# Recognizing a helical surface on HapK with a minibinder

A surface that mixes small hydrocarbon side chains, hydroxyl groups, charges and exposed backbone poses a double problem: a binder must cover its nonpolar parts while giving partners to the polar groups it deprives of water. The site considered here, on the REDY-like protein HapK from Pseudomonadota, is of this kind. All structures and changes in binding described below come from computation, not measurement.

Target sequence: MRIIVLLNLKPGKDEADYLKWAKETDLPTVNSLASVKNFQILKAISLLGNDGQPPYQYIEILDIANMPLFTEETRTNVMTKVAAEFNEWATPTFIITEDLSDAS

Starting binder, 88 residues: MTIEEVLERAIRILERIPDPNAEIFKELVEAQLERYRKGLETPEELYINMKKTYRVVKMVAKKADNVSEEEVRRLFDIGLRRARELLQ

Structure prediction before any mutation:
């Protein structure tokens, strides 16, 4: 199962400081969860074929191998702390998805 | 040295590191030790999770003045070898 996270940094947040936190804390912590197959953070660069601004600064892809275990892991002290830190940086929208490429 | 002893030593290494992330990663290693002790993982899952554990311990050890990266590497070479043996 993949969860897509769409986010913009809160006003006044320094991007370099966010990226340092993301690389040193968010990425290693979430990628170390037993339930997580892979966790990626993508920086939105530009719109394809359009001069406008992307609607979100960053997109995260959370590839979960074991959803019941993931639910348990998100309740731990570690994930509570990391989630709280993330919410200080950003206003994320979490989207649960179904992969239609590999029908059932 | 057993996988349990590798994880216990990794926890003691993390306890020596003042970086706030060392506390976060210590809790992750403690969770891995608990899963191992309870036999909750297939051999494949254990091997993958041991690699994840090494990655985070290495990351904070690299920045610490009081911990040798080589000590961490040697420790996890043992743990990963033990986990790989279970795949066969």
């Amino acid at each position: 199962m993949r969860i897509i996270v769409l986010l913009n940094l809160k006003p006044g947040k320094d991007e370099a400081d966010y990226l340092k936190w993301a690389k040193e804390t968010d990425l290693p912590t979430v990628n170390s969860l037993a339930s997580v197959k892979n966790f990626q953070i993508l920086k939105a660069i530009s719109l394809l074929g359009n001069d406008g601004q992307p609607p979100y600064q960053y997109i995260e892809i959370l590839d979960i191998a074991n959803m019941p275990l993931f639910t348990e892991e998100t309740r731990t002290n570690v994930m509570t702390k990391v989630a709280a830190e993330f919410n200080e940086w950003a206003t994320p929208t979490f989207i649960i998805t179904e992969d239609l490429s590999d029908a059932s | 040295m057993t996988i349990e002893e590798v994880l216990e030593r990794a926890i003691r290494i993390l306890e020596r590191i003042p970086d706030p992330n060392a506390e976060i990663f210590k809790e992750l290693v403690e969770a891995q030790l608990e899963r191992y002790r309870k036999g909750l993982e297939t051999p494949e899952e254990l091997y993958i999770n041991m690699k994840k554990t090494y990655r985070v311990v290495k990351m904070v050890a690299k920045k610490a003045d009081n911990v040798s990266e080589e000590e961490v590497r040697r420790l996890f070479d043992i743990g990963l070898r033990r986990a790989r043996e279970l795949l066969q």

The binder presents its second and third helices. Its Phe25, Val56 and Met59 gather around target Pro28, while Ile24, Glu27 and Leu28 meet target Val78. Binder Asn21 and Lys52 supply hydrogen bonds. Each candidate is made from, and compared with, the best design so far, called the baseline. Residues belong to the binder unless assigned to the target.

## Phe25Tyr + Leu28Asn + Val56Ile

This candidate is predicted to impair binding severely. In the baseline, Phe25 and Val56 touch target Pro28, and Leu28 rests against target Thr29 and Val78. The mutant cannot be placed reliably, so its contacts are unknown. Adding a hydroxyl and an amide to nonpolar contacts may be costly.

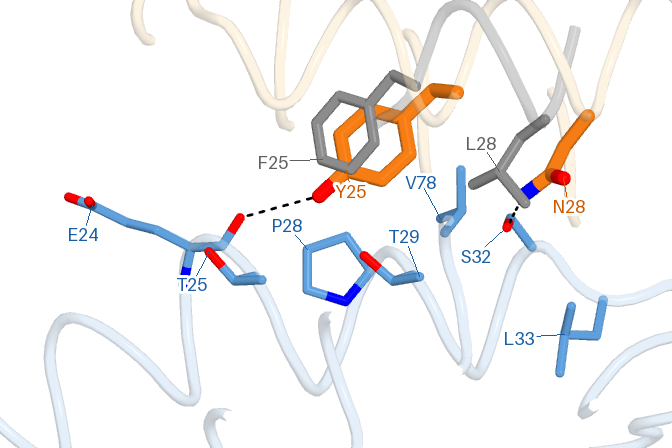
Phe25Tyr and Leu28Asn near target Pro28, Thr29 and Val78, with old side chains gray, new ones orange and target residues blue. Throughout, dashed lines are the polar contacts of just the one model drawn; the description keeps to bonds found in a majority of the models.

## Asn21His + Met59Tyr

The pair underperforms badly in silico. Asn21 ordinarily hydrogen-bonds to target Thr25 and the backbone of target Glu24, while Met59 lies against target Glu24 and Pro28. Two rigid rings may fit poorly here, but there is no dependable model of the complex to confirm this.

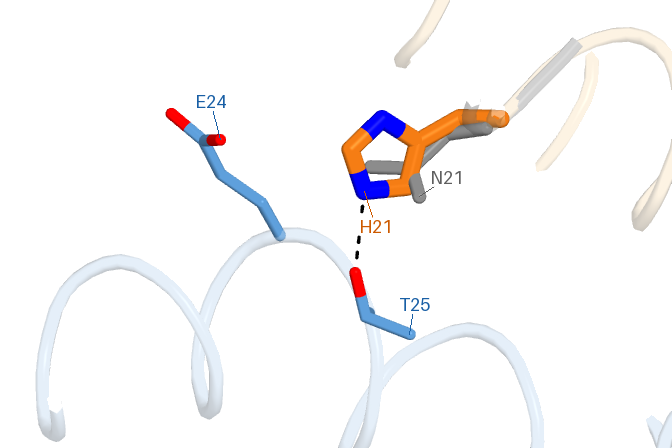
Asn21His beside target Glu24 and Thr25.

## Glu27Ile + Leu28Phe + Lys52Ile

The modelled interaction gets much weaker, and no trustworthy binding geometry emerges. Glu27 and Leu28 normally contact target Val78, and Lys52 donates hydrogen bonds to the backbone of target Leu33 and Val36. An isoleucine side chain cannot make those bonds, which is one plausible cost among the three mutations.

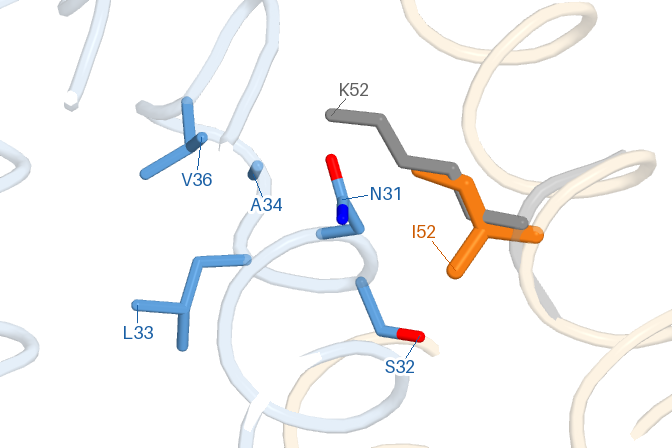
Lys52Ile, laid onto the baseline pose, near target Asn31, Leu33 and Val36.

## Gln32Lys + Tyr47Glu

These mutations are predicted to improve binding, and both enter the baseline. Where Gln32 has no lasting partner, Lys32 hydrogen-bonds to the backbone of target Ser32. Position 47 makes no steady contact in either form.

Elsewhere, Arg35 trades contact with target Ala34 for a salt bridge to target Glu72, Glu45 meets target Leu69, and Leu28 reaches target Met79. Asn21 loses its backbone bond, and Asn49 leaves target Ala34. The new polar pairings may explain the gain, although neither mutation is tested alone.

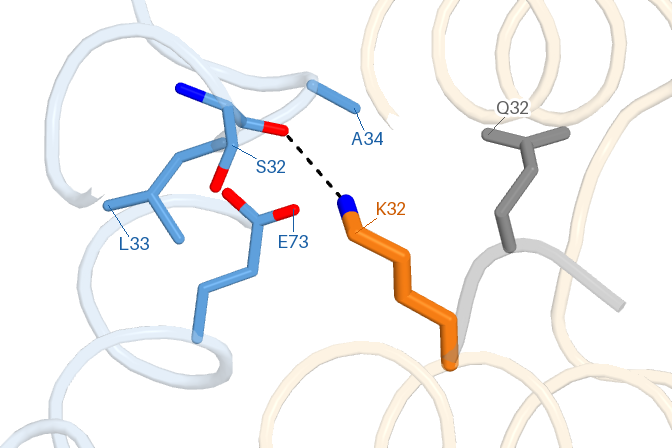
Gln32Lys with target Ser32, Leu33, Ala34 and Glu73.

## Val56Leu + Met59Leu

The two leucines outperform the baseline in silico and are carried forward. Leu56 keeps valine's contact with target Pro28 and extends to target Ser32. Leu59 also stays on target Pro28, giving up methionine's contact with target Glu24. Together they may fit more closely around the nonpolar proline ring.

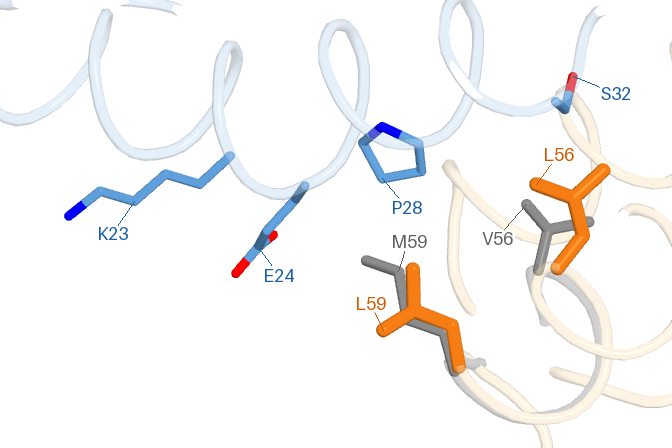
Val56Leu and Met59Leu around target Glu24, Pro28 and Ser32.

## Asn21Lys + Glu27Val

Predicted binding falls sharply. Lys21 forms a salt bridge with target Glu24 but lacks the hydrogen bond to target Thr25. Val27 still touches target Val78, yet cannot keep the salt bridge that Glu27 makes with target Lys81 in this baseline. Leu28, Arg35 and Glu45 also part from target Val78, Glu72 and Leu69, respectively. The new ion pair apparently cannot repay these losses.

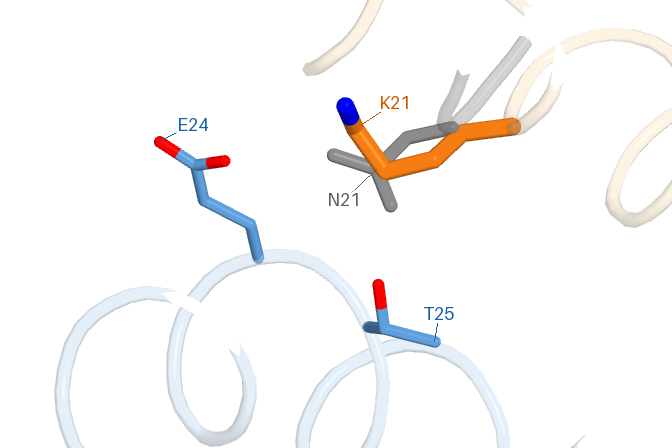
Asn21Lys beside target Glu24 and Thr25.

## Phe25Thr + Ile48Thr

This candidate underperforms by a wide margin in silico. Thr25 loses the contact that phenylalanine makes with target Pro28, and Thr48 only grazes target Ala34, against which isoleucine sits. The smaller, more polar side chains probably leave both nonpolar spots poorly covered.

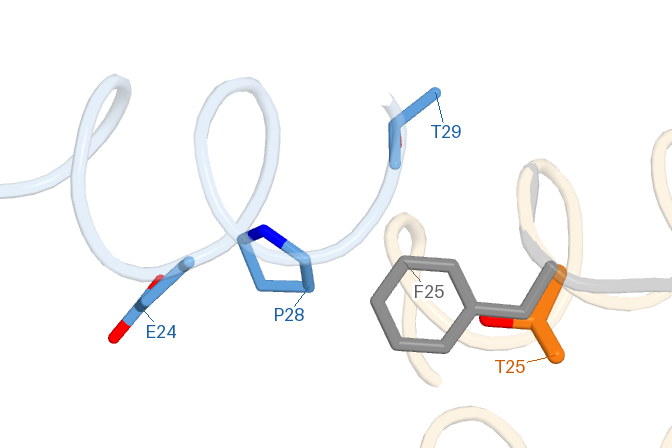
Phe25Thr near target Glu24, Pro28 and Thr29.

## Asp65Pro + Leu87Met

The modelled interaction is essentially unchanged, and the baseline stands. Position 65 lies in a loop and position 87 in the fourth helix. Neither engages HapK consistently before or after mutation, in keeping with the neutral result.

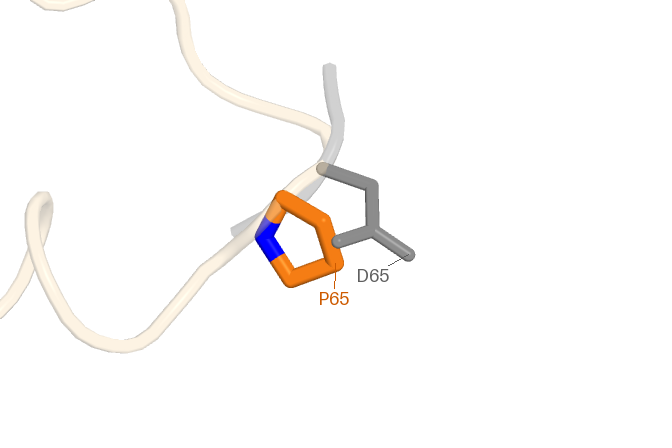
Asp65Pro, with no target residue close enough to draw.

## Phe25Trp + Leu28Phe + Ala31Val

These larger side chains are predicted to impair binding greatly. Trp25 stays on target Pro28 and adds a hydrogen bond to target Thr29, while Val31 firms up a marginal contact with target Thr76. Phe28, however, leaves target Thr29, Val78 and Met79 for target Ser32 and Leu33. Glu45 and Ile48 lose their packing too, suggesting that the added bulk changes how the helices sit.

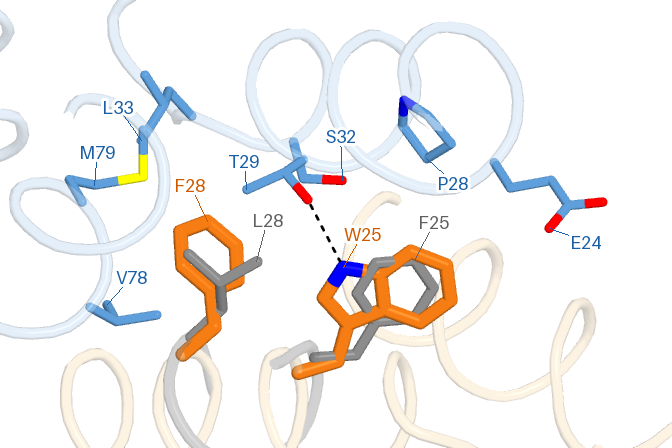
Leu28Phe and Phe25Trp among target Pro28, Thr29, Ser32, Leu33 and Val78.

## Glu41Asp + Lys58Gln + Leu87Met

The modelled interaction gets stronger, and all three mutations join the baseline. Position 41 is in a loop, 58 in the third helix and 87 in the fourth. None holds a steady contact with HapK in either version, so the contacts do not explain the gain.

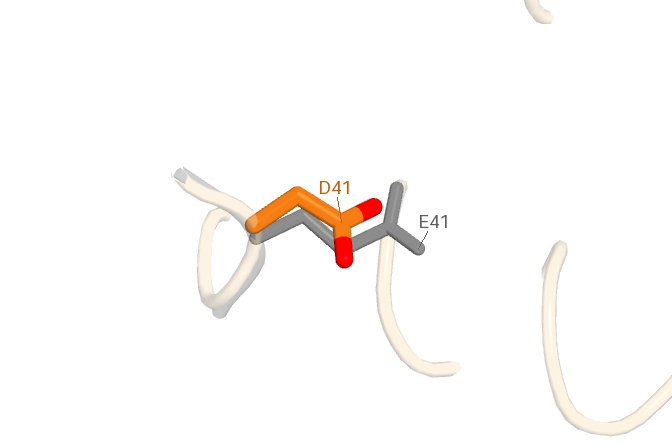
Glu41Asp, with no target residue near enough to be shown.

## Asn21Ile + Glu27Leu + Leu56Met

In silico, this combination falls far below the baseline. Ile21 touches target Thr25 without hydrogen-bonding to it, and Leu27 keeps target Val78 but forfeits the salt bridge to target Lys81. Met56 retains target Ser32, while both it and Leu59 come away from target Pro28. Lost polar pairing and poorer coverage of the proline could both contribute.

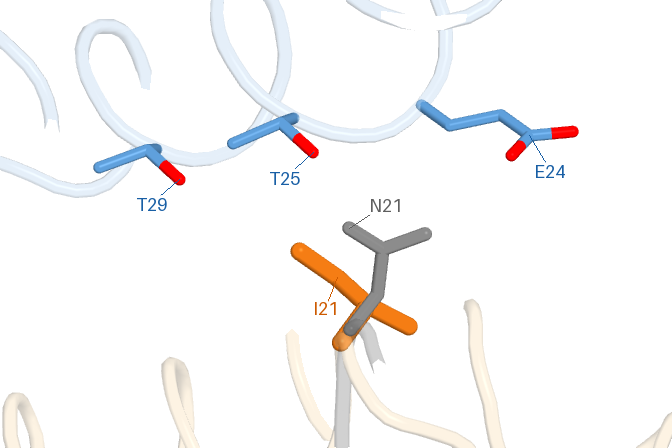
Asn21Ile with target Glu24, Thr25 and Thr29.

## Lys32Ile + Arg35Phe

A large loss of binding is predicted, and the binder's placement becomes uncertain. In the baseline, Lys32 bonds to the backbone of target Ser32 and Arg35 pairs with target Glu72. Hydrocarbon side chains can do neither job, which suggests that this region prefers positively charged donors.

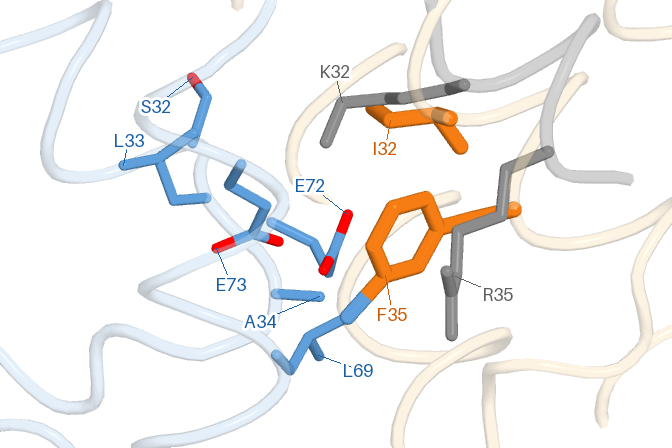
Arg35Phe and Lys32Ile near target Ser32, Ala34 and Glu72.

## Phe25Met + Lys52Thr

The modelled interaction weakens greatly. Met25 merely brushes target Pro28, where the aromatic ring had rested. Lys52 reaches the backbone of target Asn31, Leu33 and Val36, whereas the short Thr52 bonds only to that of target Ser32. Lysine's ammonium group can serve several carbonyls at once, a role that a hydroxyl probably cannot fill, though either mutation may drive the loss.

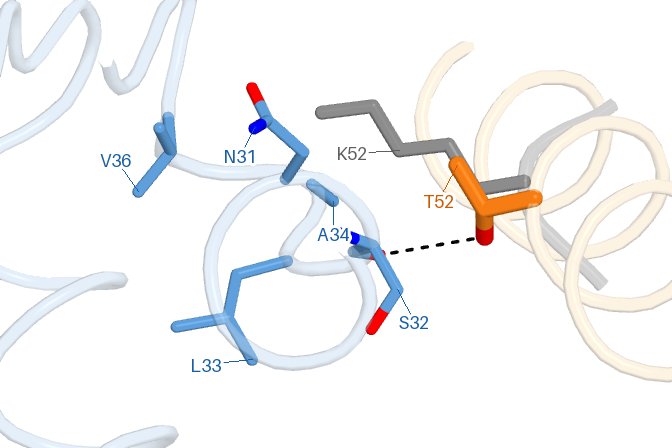
Lys52Thr beside target Asn31, Ser32, Leu33 and Val36.

## Glu27Gln + Leu28Ala + Lys32His

This candidate underperforms heavily in silico. His32 preserves the backbone bond to target Ser32 and adds contact with target Ala34. Neutral Gln27, however, loses the salt bridge to target Lys81, and Ala28 falls short of target Thr29 and Val78. Arg35 and Glu45 also lose their partners, so the damage appears to spread beyond the mutated positions.

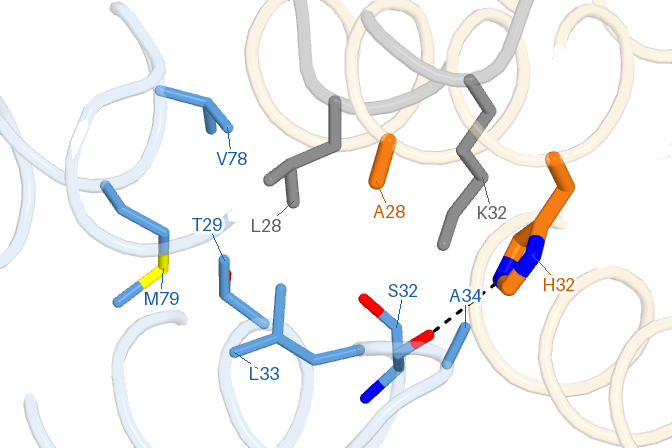
Lys32His and Leu28Ala with target Thr29, Ser32, Ala34 and Val78.

## Ile48Glu + Leu56Val

Together these are predicted to impair binding severely. Glu48 abandons target Ala34, whose methyl group offers nothing to a carboxylate. Val56 holds target Pro28 but no longer reaches target Ser32. Nearby, Lys52 loses its bond to target Asn31 and Glu45 leaves target Leu69, consistent with a looser third helix.

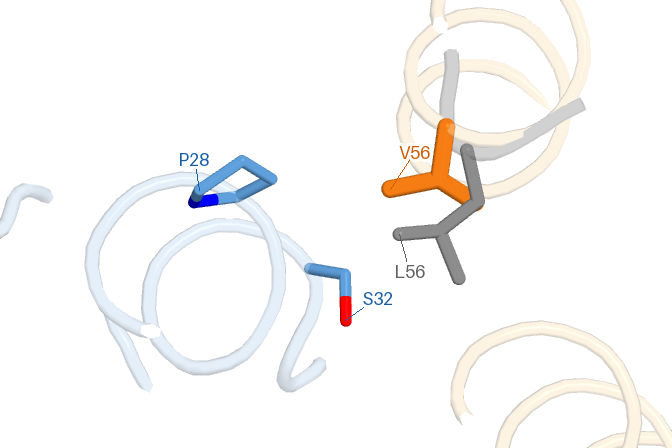
Leu56Val near target Pro28 and Ser32.

## Arg35Ser + Leu59Asn

Computed binding becomes far weaker. Ser35 has neither the length nor the charge to retain the salt bridge with target Glu72, and Glu45 slips off target Leu69. Asn59 still touches target Pro28, but an amide is probably a poorer partner than leucine for that ring.

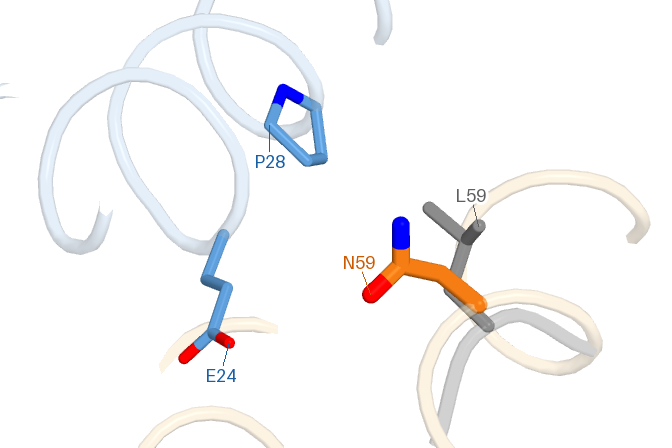
Leu59Asn beside target Glu24 and Pro28.

## Asn21Glu + Leu28Val

The candidate performs about as well as the baseline in silico and is not adopted. Glu21 loses the hydrogen bond to target Thr25 and sits near the like charge of target Glu24. Val28 keeps target Val78 but releases target Thr29. The contacts do not show why these apparent costs are tolerated, although valine does preserve a branched, nonpolar side chain.

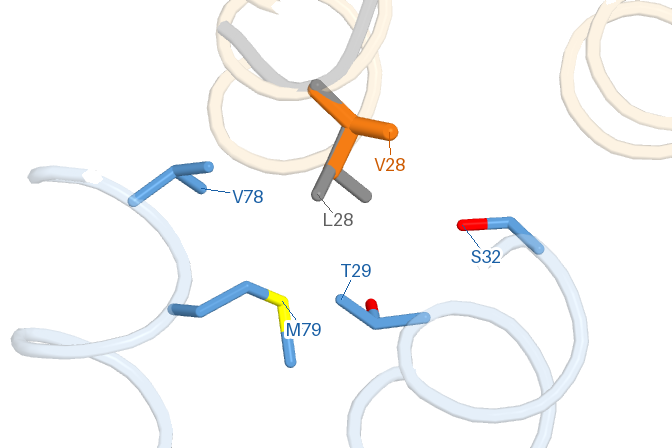
Leu28Val with target Thr29, Ser32, Val78 and Met79.

## The resulting binder and what the site favors

The best design is the baseline established by Glu41Asp + Lys58Gln + Leu87Met, which also carries Gln32Lys + Tyr47Glu and Val56Leu + Met59Leu. It far outperforms the starting binder in silico, and its interface is modelled with confidence.

Final sequence: MTIEEVLERAIRILERIPDPNAEIFKELVEAKLERYRKGLDTPEELEINMKKTYRLVQLVAKKADNVSEEEVRRLFDIGLRRARELMQ

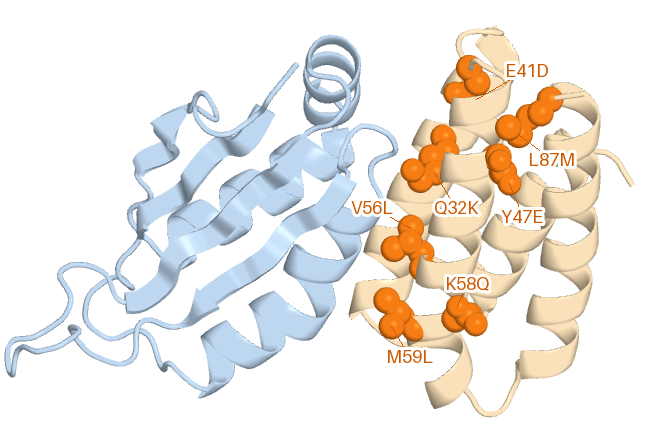
The whole final complex, with HapK pale blue, the binder pale orange and side chains that differ from the start as orange spheres.

Because every candidate combines mutations, preferences at single positions remain inferences. The predictions favor a fitted nonpolar center: Phe25, Leu56 and Leu59 around target Pro28, a medium aliphatic residue such as leucine or valine at position 28 against target Val78, and Ile48 on target Ala34.

Around that center they favor long, positively charged donors, Lys32 and Lys52, for the target's backbone from Asn31 to Val36. Complementary charges complete the modelled interface, with Glu27, Arg35 and Lys63 facing target Lys81, Glu72 and Glu24, although Lys63 is never varied. Position 21 accommodates asparagine or, alongside Val28, glutamate.

The predictions disfavor replacing the paired charges or backbone donors with hydrocarbon, making the nonpolar contacts polar, and putting either an aromatic ring or a very small side chain at position 28.